# A minibinder against a Rickettsia RNA methyltransferase

The starting design is an 81-residue minibinder that rests its second and third helices against ribosomal RNA small subunit methyltransferase A from Rickettsia bellii. Nothing here is measured in the lab: structures and outcomes alike are computed predictions.

Target: MLPSIAKHAASHQIHPLKKHGQNFIFDGSLCDKIVRASGLEENSNVLEIGPGTGGLTRSILHKNPKLLTVIETDERCIPLLNEIKQYHPNLNIIKQDALKLKLSDLNTNKITIISNLPYHIGTELVIRWLKESSLVASMTLMLQKEVVERICAKPSTKAYGRLSVICSLIATVEKCFDVAPTAFYPPPKVYSAIVKLTPLENIPNSDLISKVELITKMAFAGRRKMIKSSLKNLAPNISELLAKLNISDNCRAENLTPNDYLSLASLI

Starting design: MRSFKEVLDDPEKLEKLLKEMIDAFGERYKEIIKNGGDEELLEELKRTFKAQVEYPAFYKGYEMNDEEFERFWKLFVEAMK

Here is the predicted structure of the unmutated complex.
């Protein structure tokens, strides 16, 4: 029988390292809550990035997935994870950089992703997985609360930006709940939150997504400027395109819906 | 593994561990306790705190039972007032 998460980490002398940005979760109830929010079903193929001390890993395995693959770079955690594997043969442990992982290499049709992401690469991972969304069943992710707010933001709100647009064109997004700093050892300075992203059945093709990324980069670089000014160099007929889409000269980047950006991308 | 009672019964060990927990978590817990957080929130914080103190206790070679945790928790809450 496995000891508590905290005792298991302590028995392996695993302490959080600042250079790795480590804040561990020892509360199994929180880990269970995250998995419940995911809607994880039996016999699913699951990916977890950065299992660390294995708290979330255990909660996933208790749902009897077909396979749980974990990606971990901290060598100290590998022996701990192998002890968990002794009770759960369907745990596959890969020592690798998460940024080098392609979902296609996992050779599964649909992957459920459940992770407490390393915050310094979390946004990059989300975008990469959205671009591989045909391989993704859903993503249930812990990120900094500010990042989750940007993912979930609606037009004409303070948090609305490039991330909001791209996530909403590819997935439904749902903020599940906040996580206080006291849930971590050691506590981080900021709140975290859980977000669930579920890929849409019909998404823009990769060429359109790339155009949306370019347009939003230009538009939000001059957030306080009128959209016509921010996009002046996008195309020689930008004013004509905006008029065709009934986008007012008085709009700013934050006032355009994700579909407005997609429509503009389709005209260029 | 030694009993956590040895920590509770040794003023120097107790003070040292209590200081470690206050230094790490005290600011957040003090804010909630001083503002009269509801009973449900306090029970959630207590459960989380149990896991947080279990780690350094076990790391130092002490096993903590529920009664010993309750004694430590009461001391921590009193320090937050």
């Amino acid at each position: 029988m496995l000891p508590s998460i905290a005792k298991h980490a302590a028995s392996h002398q695993i302490h959080p390292l600042k250079k790795h940005g480590q804040n561990f979760i020892f509360d199994g109830s929180l880990c269970d809550k995250i998995v419940r929010a995911s809607g994880l079903e039996e016999n699913s193929n699951v990916l977890e990035i950065g299992p660390g001390t294995g708290g979330l890993t255990r909660s996933i395995l208790h749902k009897n997935p077909k396979l749980l693959t974990v990606i971990e770079t901290d060598e100290r955690c590998i022996p701990l994870l192998n002890e968990i594997k002794q009770y759960h043969p369907n745990l596959n442990i890969i020592k690798q950089d998460a940024l080098k992982l392609k979902l296609s290499d996992l050779n599964t049709n649909k992957i459920t992703i459940i992770s407490n992401l390393p915050y310094h690469i979390g946004t990059e991972l989300v975008i990469r997985w959205l671009k591989e969304s045909s391989l993704v069943a859903s993503m249930t992710l812990m990120l900094q609360k500010e990042v989750v707010e940007r993912i979930c933001a609606k037009p004409s709100t303070k948090a609305y930006g490039r991330l909001s647009v791209i996530c909403s064109l590819i997935a439904t997004v749902e903020k599940c709940f906040d996580v206080a700093p006291t849930a971590f050892y050691p506590p981080p300075k900021v709140y975290s939150a859980i977000v669930k992203l579920t890929p849409l059945e019909n998404i823009p093709n990769s060429d359109l997504i790339s155009k949306v990324e370019l347009i939003t980069k230009m538009a939000f670089a001059g957030r306080r400027k009128m959209i016509k000014s921010s996009l002046k160099n996008l195309a020689p007929n930008i004013s004509e395109l905006l008029a065709k889409l009934n986008i007012s000269d008085n709009c700013r980047a934050e006032n355009l819906t994700p579909n407005d950006y997609l429509s503009l991308a389709s005209l260029i | 593994m030694r009993s956590f009672k040895e920590v509770l019964d040794d003023p120097e060990k107790l003070e040292k561990l209590l200081k470690e927990m206050i230094d790490a978590f005290g600011e957040r817990y003090k804010e909630i306790i001083k503002n009269g957080g509801d009973e449900e929130l306090l029970e959630e914080l207590k459960r989380t705190f149990k896991a947080q103190v279990e780690y350094p206790a076990f790391y130092k070679g002490y096993e903590m039972n529920d009664e010993e945790f309750e004694r430590f928790w009461k001391l921590f809450v009193e320090a937050m007032k």

Helix 3 supplies most of the contacts. Its Y55 sits among target A6, A9, A10, F26 and Y185, with binder F58 and Y59 nearby, while binder R47 and E54 form salt bridges with target D27 and K7. From helix 2, F25, R28 and Y29 meet the target stretch from T182 to P187. This is our first baseline.

## 1. F58D

F58D is computed to be strongly unfavorable, so the baseline stands. The original ring lies against target K7, A10 and S11. The variant cannot be placed reliably, but a short, charged aspartate probably covers that surface poorly.

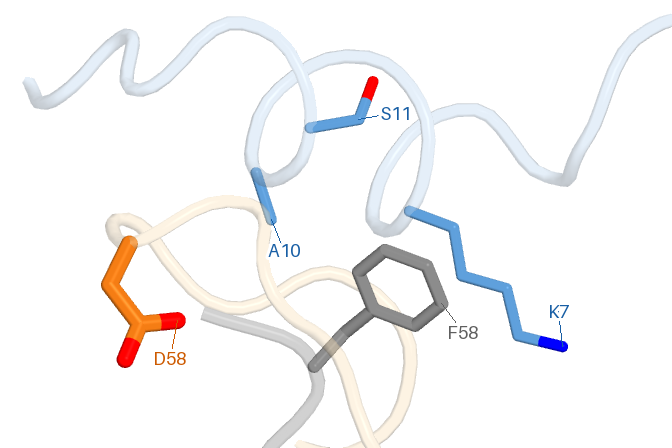
F58D laid onto the earlier pose, with the old side chain gray, the new one orange, and target K7, A10 and S11 blue. The close-ups each come from a single predicted structure, whose polar contacts are dashed; the description keeps to bonds found in a majority of the models.

## 2. F25L and E43S

Together, F25L and E43S are computed to be very unfavorable and are dropped. Leucine loses the ring's contacts with target Y185 and P187, and binder T48 loses its hydrogen bond to target D27. Position 43 has no consistent target contact either way, so I suspect F25L, though the pair cannot establish that.

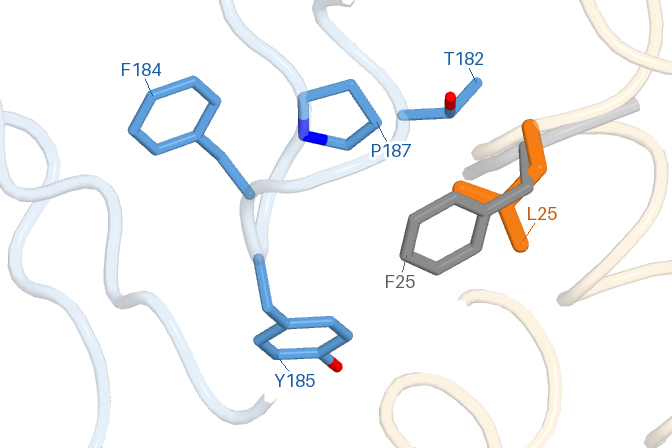
F25L beside target T182, F184, Y185 and P187.

## 3. F25R and F58N

The computed effect of F25R with F58N is strongly unfavorable, and neither is kept. Arginine only grazes target Y185 and P187, while asparagine retains target K7 but loses A10 and S11. Binder E54 also loses its salt bridge. Both polar replacements probably lack the broad packing face of a ring.

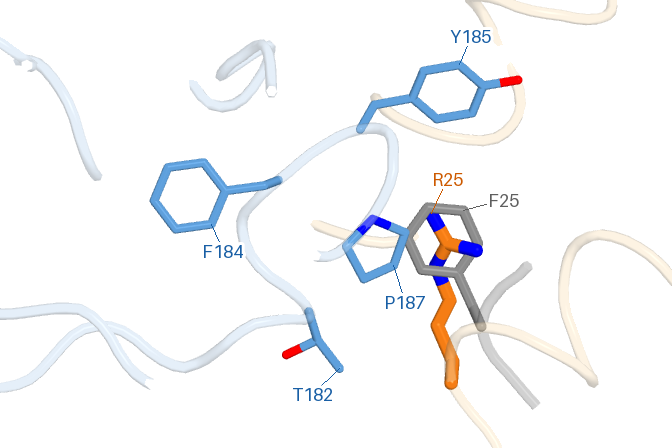
F25R with target T182, F184, Y185 and P187.

## 4. F25N and F58A

Pairing F25N with F58A is computed to be unfavorable by a wide margin, leaving the baseline unchanged. Asparagine just brushes target T182 and P187, and alanine reaches only target K7. Lost nonpolar packing is a likely cause, though we cannot apportion it between the sites.

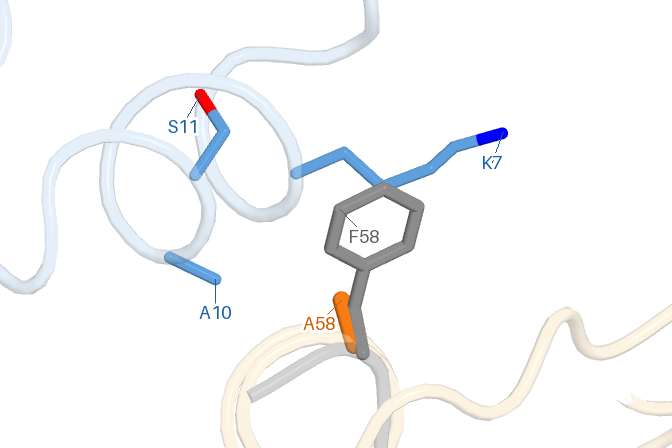
F58A beside target K7, A10 and S11.

## 5. P56V

P56V is computed to be favorable and enters the baseline. Valine, like proline, rests against target Y185. The gains appear elsewhere: binder F25 and L45 reach target T182, and binder Y59 hydrogen-bonds to target H15. Proline lacks the backbone NH that helices use, so replacing it within helix 3 may let the binder settle better.

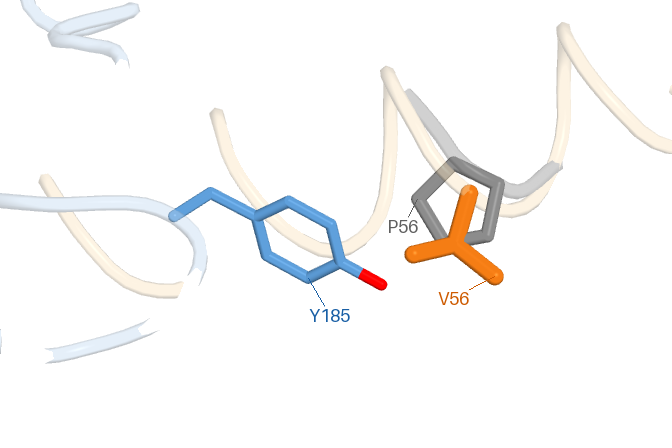
P56V next to target Y185.

## 6. R28D

R28D comes out neutral in the computation and is not adopted. Arginine touches target P181, T182 and Y191, whereas aspartate keeps only T182, which binder L45 now leaves. Tolerating a charge reversal suggests that neither the positive charge nor the longer reach matters much here.

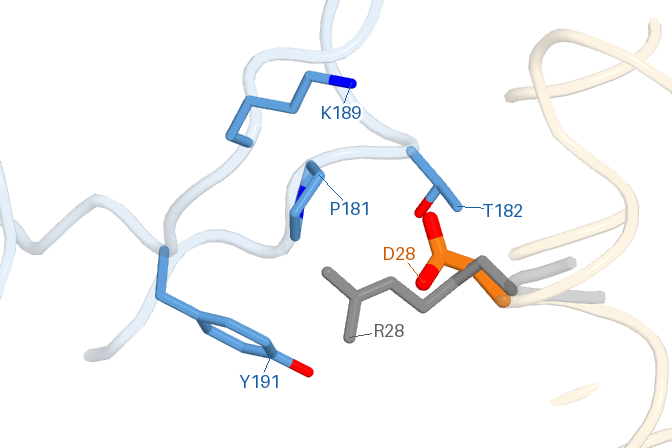
R28D with target P181, T182, K189 and Y191.

## 7. F25W and E54G

For F25W with E54G, the computed result is sharply unfavorable, and both are discarded. Tryptophan keeps target T182 but loses Y185 and P187, and neighboring helix 2 contacts thin out. Glycine gives up the hydrogen bond to target S4, the packing against A6 and K7, and the K7 salt bridge. An oversized ring, the missing glutamate or glycine's flexibility within a helix could each contribute.

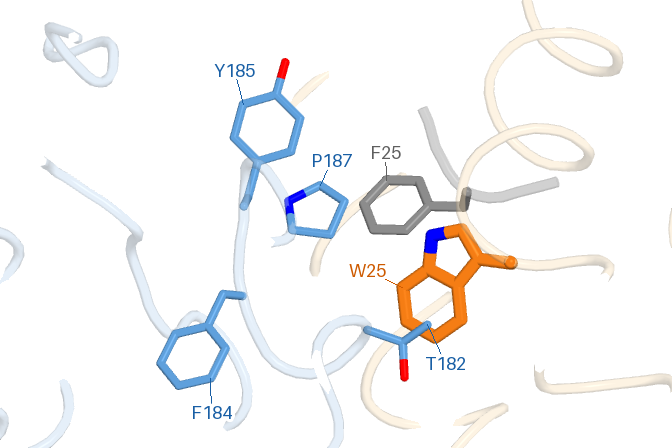
F25W near target T182, F184, Y185 and P187.

## 8. L45I and F58R

L45I plus F58R is computed to be unfavorable, so the baseline holds. Binder positions 45 and 25 both lose target T182. Arginine still lies against target K7 and A10 and hydrogen-bonds to S11, but it brings a positive charge close to K7. Repulsion may outweigh the new bond, although L45I could share the cost.

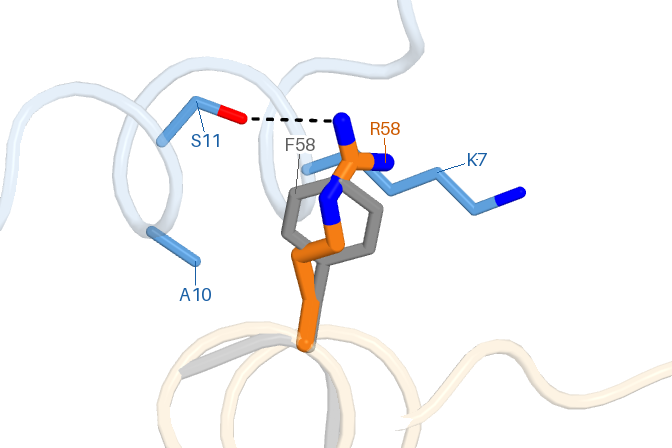
F58R with target K7, A10 and S11.

## 9. L45I and Y55F

Combining L45I with Y55F gives an unfavorable computed result, and neither carries forward. Isoleucine only skims target T182. Phenylalanine preserves the tyrosine's packing but, lacking its hydroxyl, loses the hydrogen bond to the backbone of target I14. That bond plausibly matters, though neither edit is tested alone.

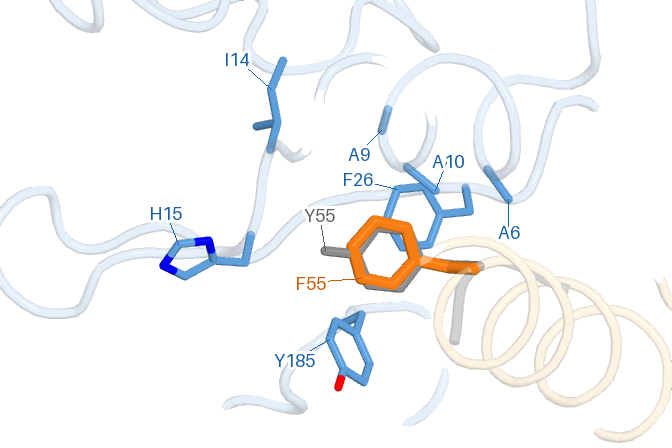
Y55F among target A6, A9, A10, I14, F26 and Y185.

## 10. Y29F and T48A

Y29F and T48A are computed to be favorable together, and both join the baseline. The ring at 29 stays on target T182. Alanine trades threonine's packing against target D27 for light contact with D27, T182 and A183. Binder R28 gains a hydrogen bond to the backbone of target P188, while binder L45 loosens from target T182. Alanine's helix preference or the removal of hydroxyls that are costly to bury might explain the gain.

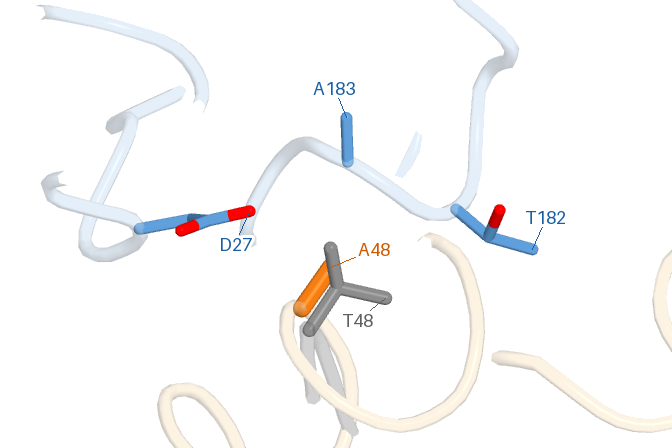
T48A beside target D27, T182 and A183.

## 11. L45S and Y59L

With L45S and Y59L, the computed effect is favorable, making this the baseline. Where L45 had only grazed the target, serine packs against and hydrogen-bonds to T182. L59 keeps the tyrosine's contacts with target A10, Q13 and H15, minus the H15 hydrogen bond. Binder A48 also settles onto target A183, suggesting a closer fit around the small serine.

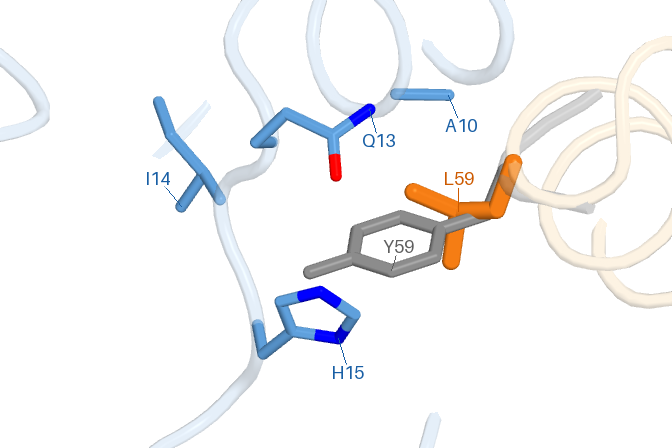
Y59L with target A10, Q13, I14 and H15.

## 12. I32V and E63N

I32V with E63N is computed to make little difference and is set aside. Valine loses a faint contact with target T182, which binder R28 also leaves. In the binder loop, asparagine replaces the salt bridge to target K7 with a hydrogen bond, so a neutral polar partner seems sufficient there.

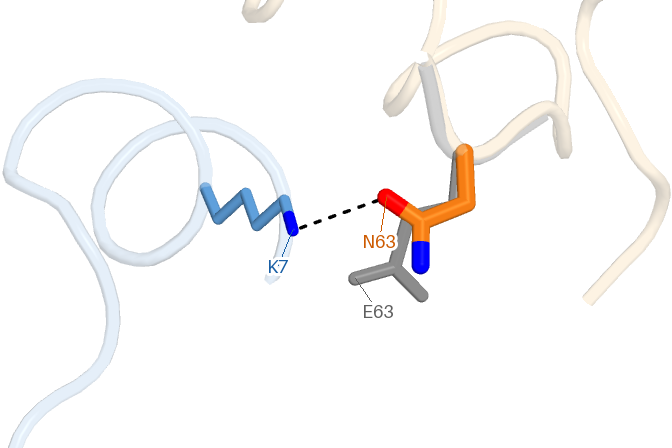
E63N next to target K7.

## 13. R28H and L59Y

R28H and the reversion L59Y are computed to be neutral overall, so the baseline stays. Histidine keeps target P181 and P187 but loses T182, K189 and the bond to P188. Tyrosine restores the hydrogen bond to target H15. The edits may offset each other, or both sites may simply be permissive.

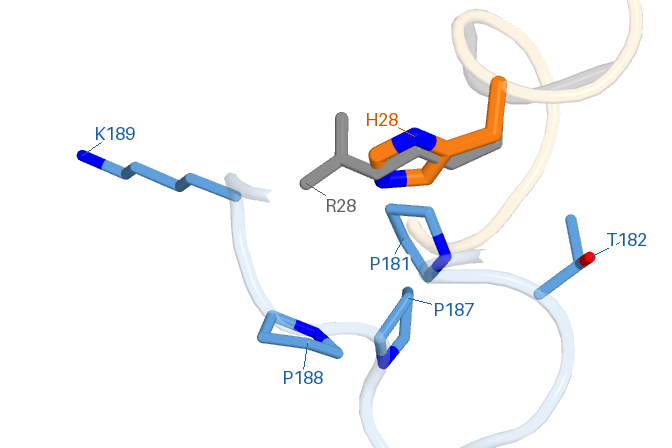
R28H near target P181, T182, P187, P188 and K189.

## 14. A51K and Q52I

A51K with Q52I leaves the computed outcome essentially unchanged, and neither is retained. Lysine maintains contact with target F26. Isoleucine stays on target Y185 but loses glutamine's hydrogen bonds to the T182 and F184 backbone. Binder F58 gains target A6, while binder E54 loses some packing and its bond to target S4. The contacts do not readily explain why these losses cost so little.

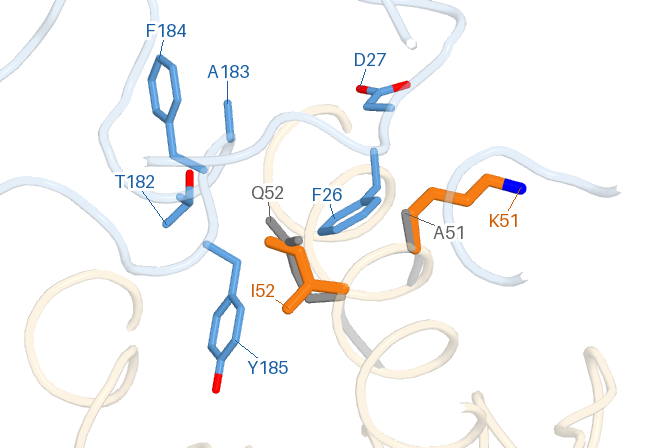
Q52I and A51K with target F26, D27, T182, A183, F184 and Y185.

## The resulting design

The best design comes from trial 11 and carries Y29F, L45S, T48A, P56V and Y59L. It is computed to be far more favorable than the start, with a confidently predicted interface that also includes a salt bridge from binder E44 to target K33.

Final design: MRSFKEVLDDPEKLEKLLKEMIDAFGERFKEIIKNGGDEELLEESKRAFKAQVEYVAFLKGYEMNDEEFERFWKLFVEAMK

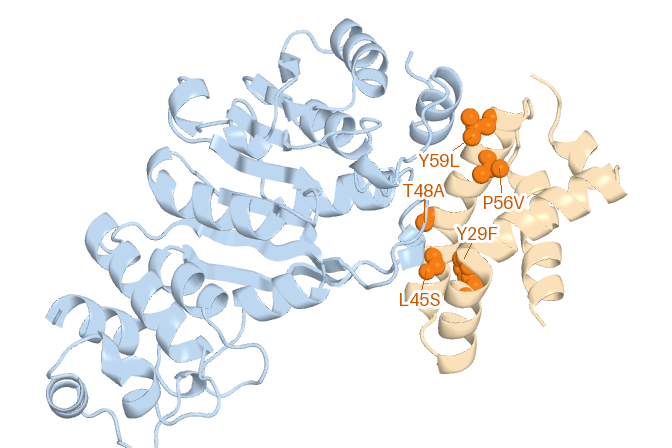
The final complex, with the target pale blue, the binder pale orange, and side chains that differ from the start as orange spheres.

## What this target wants

The predictions favor an interface carried by aromatic binder residues: F25 against target Y185 and P187, F58 across target K7, A10 and S11, and Y55 between them, bonded to the target I14 backbone. Binder E54 complements target K7 and S4. Of these positions, only 58 is tested alone, so the other preferences are inferred from paired edits.

Around that core, the predictions favor valine over proline at 56 and, as parts of paired edits, phenylalanine at 29, a small hydrogen-bonding serine at 45, alanine at 48 and leucine at 59. Binder positions 28, 32, 51, 52, 59 and 63 appear to allow alternatives.

The changes to avoid, on these predictions, are small, polar or charged residues at 58, replacing F25 even with leucine or tryptophan, glycine at 54, and probably isoleucine at 45 or loss of the Y55 hydroxyl.